An antibody Fv against a Rhagoletis DSP1-like protein, substitution by substitution

The starting design was an antibody Fv set against a mostly helical stretch of high mobility group protein DSP1-like from Rhagoletis. Every structure and binding outcome here was a computed prediction, and none came from an assay.

Target sequence: MDPIAPKRSLSAFFWFCNEERSKVKAANPEYGFGDIAKELGRKWSNVDPEVKQRYVLLAEKDKARYDREMTEFKTSGKIPTK

Starting Fv: VH: EVQLQESGAELMKPGASVKISCKATGYTILDYFMEWIKQRPGHSLEWIGEINPKLEAAYYNEKVKGKVTFTADASSNTAYMQLSSLTSEDSAVYYCARGDGYMEYWGQGTTLTVSS VL: DIELTQSPATLSVTPGDSVSLSCRASQSVSMYLHWYQQKSHESPRLLIKYAKTLASGIPSRFSGSGSGTDFTLSINSVETEDFGVYFCQQSNSHPFTFGGGTKLDIK

HC and LC mark the binder's heavy and light chains, each numbered sequentially rather than by an antibody scheme. HC CDR-H2 lay across the target's helical F14, C17, N18 and R21 and reached its F33 and I36. The target's loop residue R8 met residues from both chains, while LC CDR loops touched the helix carrying target K63, Y66, D67, M70 and K74. Each variant was built on the incumbent, the best design up to that point, and compared with it.

Adding A to M at HC position 57 and F to D at LC position 96 was predicted to make binding much weaker. HC A57 in CDR-H2 had fitted against target F14 and C17, and LC F96 in CDR-L3 against target R8. The variant had no reliable placement. Methionine may have been too long, or the aromatic ring may have been missed, but the pair could not be separated.

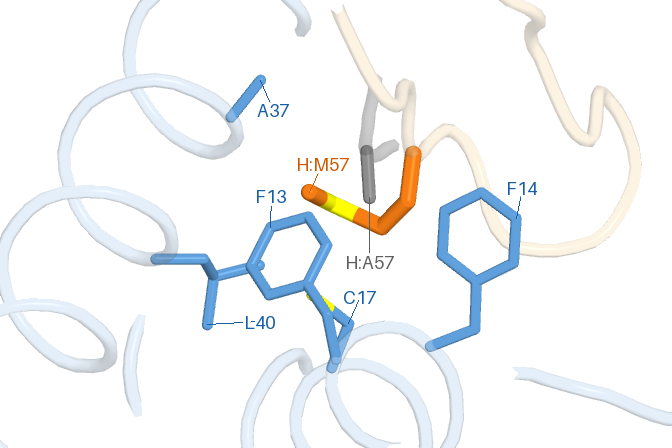
HC A to M at position 57 near target F13, F14, C17, A37 and L40, with the old side chain gray, the new one orange and target residues blue. Only one of the repeated predictions is pictured each time, with dashes for its possible hydrogen bonds; the description keeps to bonds found in a majority of the models.

For F to M at HC position 33 with Y to T at LC position 32, the computed call was greatly weakened binding. HC F33 in CDR-H1 had rested on target R8, L10 and F14. LC Y32 in CDR-L1 had touched target Y66 and M70 and hydrogen-bonded to D67. No dependable pose emerged, perhaps because both chains gave up a broad aromatic surface at once.

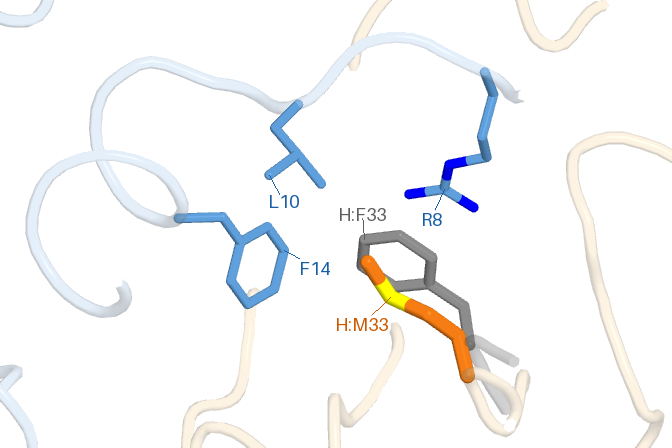
HC F to M at position 33, with target R8, L10 and F14.

In this binder, D to T at HC position 100 with Y to P at LC position 50 was expected to hinder binding severely. HC D100 in CDR-H3 had only grazed target P6 and R8, while LC Y50 in CDR-L2 had leaned on target M70. The pose became uncertain. Proline could have distorted its loop, though the lost charge near target R8 might also have mattered.

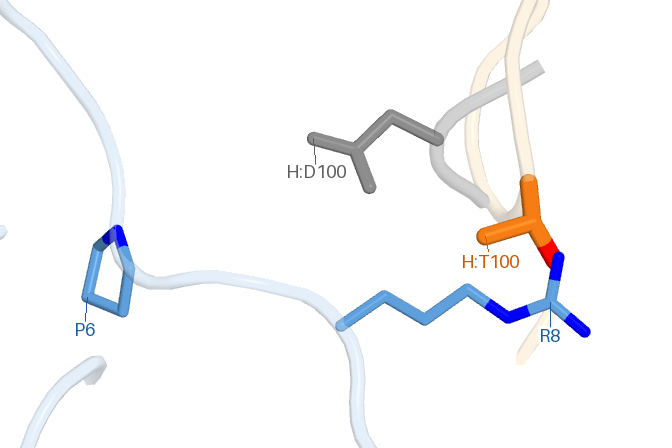
HC D to T at position 100, overlaid on the earlier pose, with target P6 and R8.

The predicted outcome of G to D at HC position 99 was a gain in binding. This CDR-H3 glycine had made no lasting contact, whereas aspartate formed a salt bridge with target R8. HC E35 and E50 already paired with that arginine, whose broad, positively charged tip apparently had room for another acid. This variant became the incumbent.

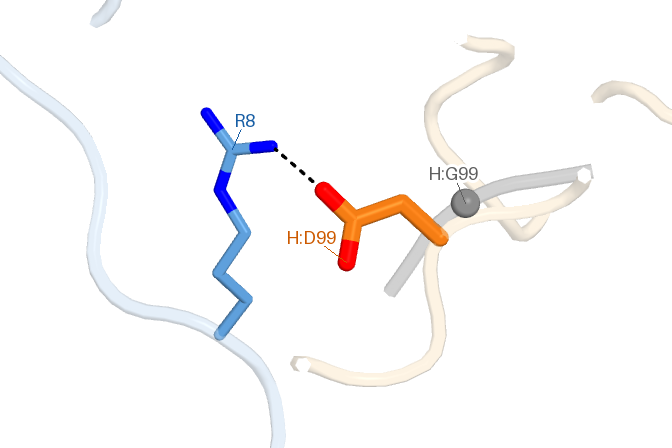
HC G to D at position 99, with target R8.

With E to V at HC position 56, the modelled interaction was strongly disfavoured. The CDR-H2 glutamate had bridged to target R21 and K25 while lying against target F33 and I36. Valine still touched R21, F33 and I36, but the salt bridges vanished and the pose moved. Hydrophobic contact alone seemed a poor replacement for charge pairing here.

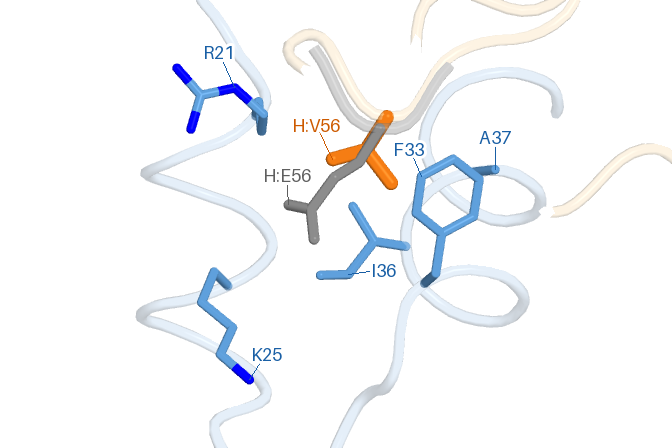
HC E to V at position 56, with target R21, K25, F33, I36 and A37.

After Y to T at LC position 32, this time alone, the interface was predicted to be less stable. Tyrosine had lain against target Y66 and D67 and hydrogen-bonded to D67, and threonine was probably too short to reach. LC M31 also lost target M70. Fresh contacts from HC Y59, LC Y50 and LC F96 did not make up the difference.

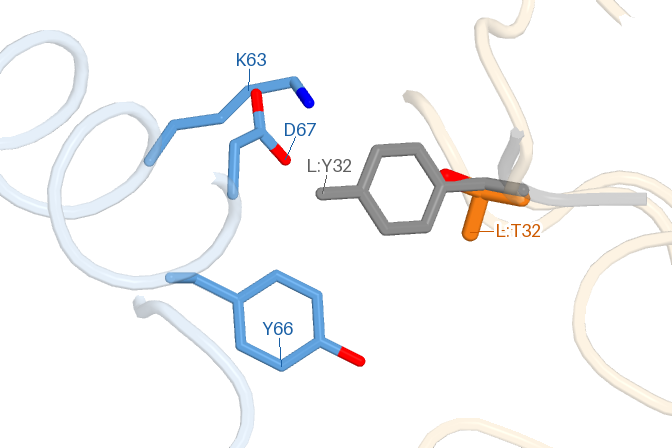
LC Y to T at position 32, with target K63, Y66 and D67.

Introducing N to Y at HC position 52 and D to S at HC position 99 was expected to weaken binding. Tyrosine in CDR-H2 touched target F14, as asparagine had. Serine merely brushed target R8, although LC F96 regained contact with it. The missing salt bridge was a likely cause, given the earlier result at position 99, but the tyrosine's share remained unknown.

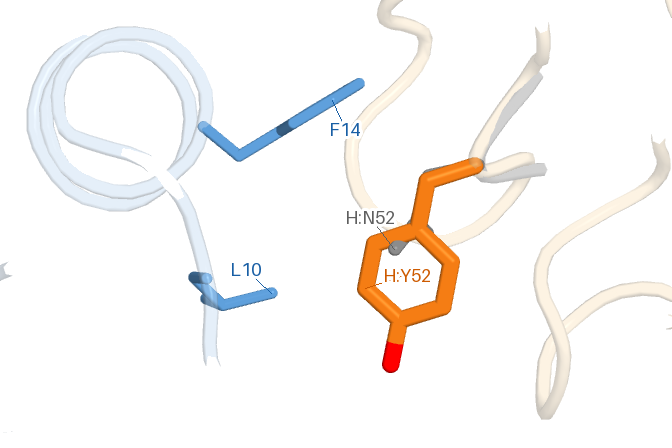
HC N to Y at position 52, with target L10 and F14.

For G to N at HC position 101 with H to Y at LC position 94, the computed call was improved binding. In CDR-H3, glycine had scarcely reached target Y66, whereas asparagine lay against it and offered an amide for hydrogen bonding. In CDR-L3, tyrosine traded histidine's faint contact with target R8 and F14 for packing and a hydrogen bond at target S11. HC E56 also gained a main-chain hydrogen bond with target A37, and HC Y59 reached target F13. Neither substitution could be credited alone, and both entered the incumbent.

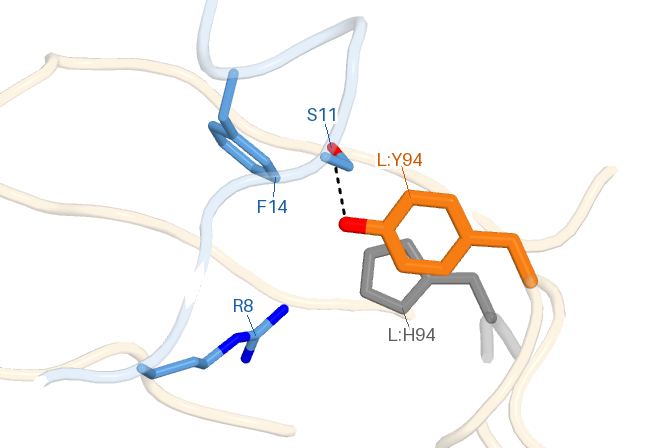
LC H to Y at position 94, with target R8, S11 and F14.

On that background, L to T at HC position 55 was predicted to hinder binding badly. The CDR-H2 leucine had covered target F14 and N18, and with threonine the Fv could not be placed with confidence. A shorter, more polar side chain probably covered the phenylalanine ring less well.

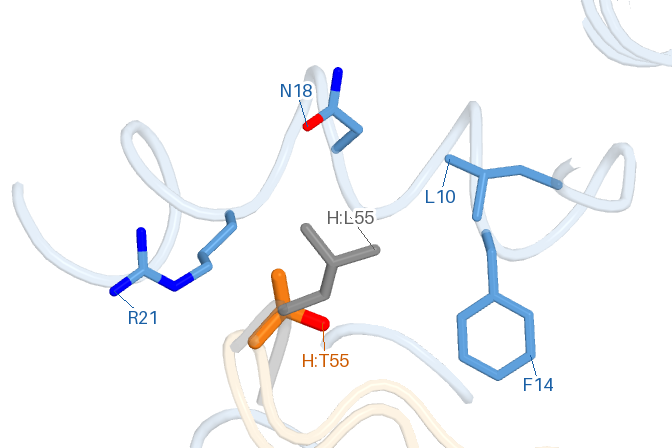
HC L to T at position 55, overlaid on the earlier pose, with target L10, F14, N18 and R21.

The expected result of Y to F at LC position 50 with Y to K at LC position 94 was a large loss of binding. Phenylalanine stayed against target M70 and K74 but lacked the hydroxyl that had bonded to target Y66. Lysine gave up target S11 and put a positive charge near target R8, making repulsion a plausible cause. Elsewhere, HC A57 lost target F13, while HC N101 reached the target's P6 backbone and LC M31 its K74.

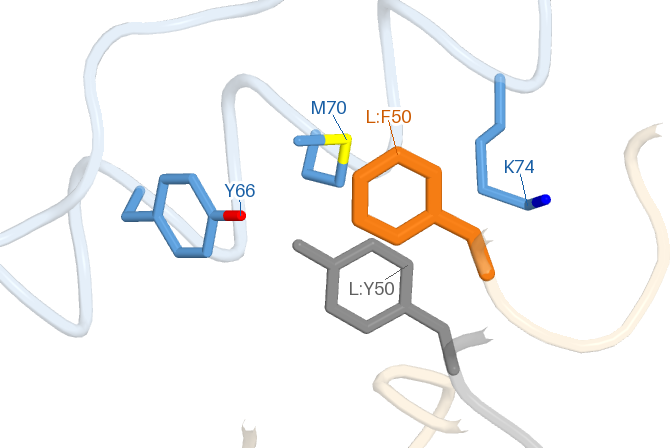
LC Y to F at position 50, with target Y66, M70 and K74.

With F to L at HC position 33 and E to R at HC position 50, the interaction was computed to be heavily disfavoured. HC F33 had contacted target R8, L10 and F14, and HC E50 in CDR-H2 had paired with R8 and touched F14. No trustworthy pose remained. Reversing the charge beside an arginine was an obvious suspect, though losing the ring may have contributed.

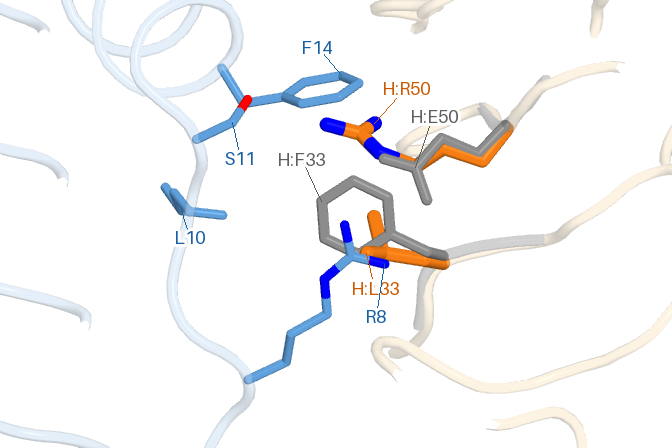
HC F to L at position 33 and E to R at position 50, overlaid on the earlier pose, with target R8, L10, S11 and F14.

After K to D at LC position 52 and Y to A at LC position 94, the interface was predicted to be more stable. The CDR-L2 lysine had held no steady contact, whereas aspartate formed a salt bridge with target K74. LC Y50 also gained a backbone hydrogen bond there. Alanine let go of target S11, so that contact appeared dispensable in this combination. The charge reversal was the likelier source of the gain, though it was never isolated. Both substitutions passed into the incumbent.

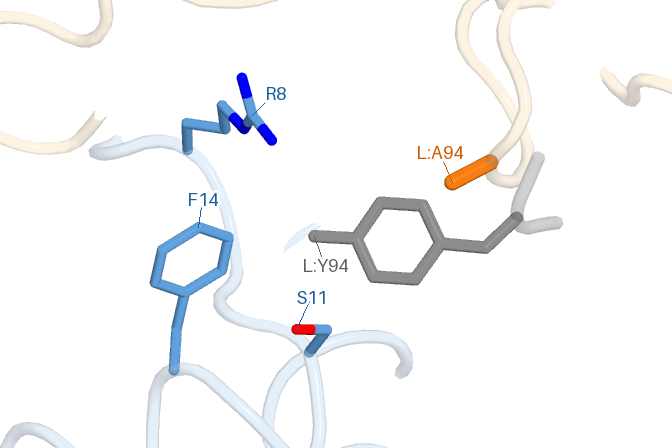
LC Y to A at position 94, with target R8, S11 and F14.

Adding K to M at LC position 49 was expected to leave binding about the same. Neither side chain at this framework position engaged the target consistently, which probably explained why removing the charge mattered little. The incumbent stayed.

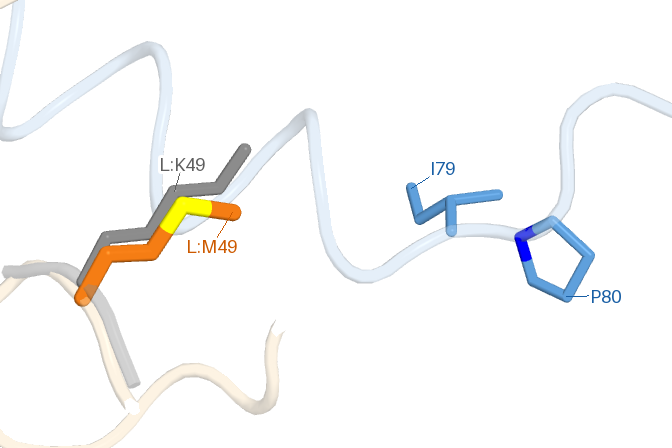
LC K to M at position 49, with target I79 and P80.

For M to I at LC position 31, the computed call was essentially unchanged binding. The CDR-L1 methionine had touched target M70, while isoleucine only skimmed target K74. The methionine contact seemed to contribute little, and the substitution was not kept.

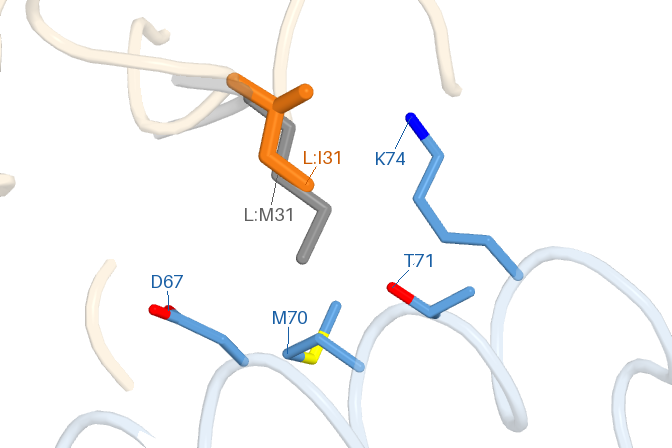
LC M to I at position 31, with target D67, M70, T71 and K74.

In this binder, E to D at HC position 104 was predicted to be roughly neutral. The substitution shortened a CDR-H3 side chain while preserving its charge, and neither acid held on to the target. The incumbent kept its glutamate.

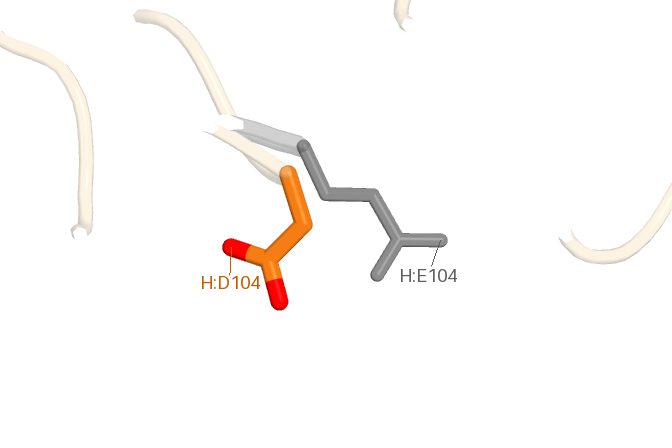
HC E to D at position 104, with no target residue near enough to draw.

The modelled outcome of Y to Q at LC position 50 was no real change in binding. Glutamine preserved the packing on target M70 and K74 and the backbone hydrogen bond to K74. The bond to target Y66 disappeared, as did the contact between LC F96 and target R8. That tolerance pointed to the lysine at LC position 94 as the likelier problem in the earlier phenylalanine variant. Glutamine was not carried forward.

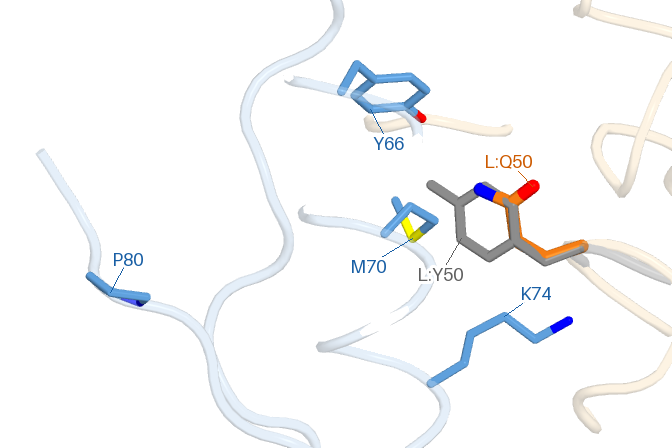
LC Y to Q at position 50, with target Y66, M70, K74 and P80.

The best design overall carried HC G to D at position 99, HC G to N at position 101, LC K to D at position 52 and, by way of tyrosine, LC H to A at position 94. It was predicted to bind far better than the start, with a confidently modelled interface.

Final Fv: VH: EVQLQESGAELMKPGASVKISCKATGYTILDYFMEWIKQRPGHSLEWIGEINPKLEAAYYNEKVKGKVTFTADASSNTAYMQLSSLTSEDSAVYYCARDDNYMEYWGQGTTLTVSS VL: DIELTQSPATLSVTPGDSVSLSCRASQSVSMYLHWYQQKSHESPRLLIKYADTLASGIPSRFSGSGSGTDFTLSINSVETEDFGVYFCQQSNSAPFTFGGGTKLDIK

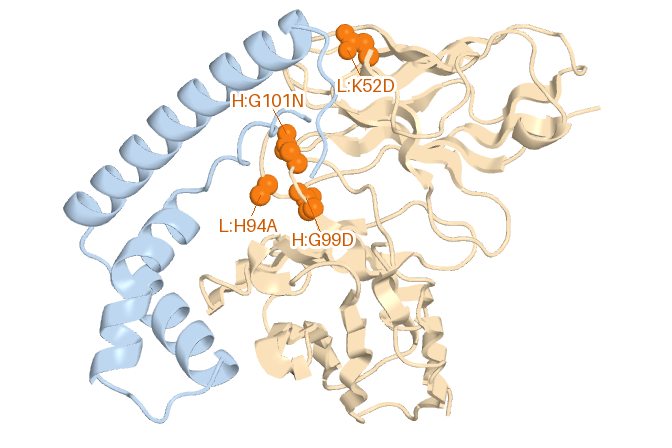
The whole final complex, with the target pale blue, the binder pale orange and side chains that differ from the start as orange spheres.

For this target, the predictions favoured acids facing its basic side chains: HC E35, E50 and D99 around target R8, HC E56 at target R21 and K25, and LC D52 at target K74. Single substitutions supported HC D99 and E56 directly. The predictions also favoured hydrophobic cover over target F14, most clearly from HC L55, and the long reach of LC Y32 to target Y66 and D67. Aromatic HC F33, small HC A57 and hydrogen-bonding HC N101 belonged to the preferred arrangement, but were only ever changed in pairs. LC positions 31, 49 and 50 and HC position 104 each tolerated a replacement. The things to avoid, on these predictions, were positive charge near target R8, removing the acid at HC position 56, and shortening HC L55 or LC Y32.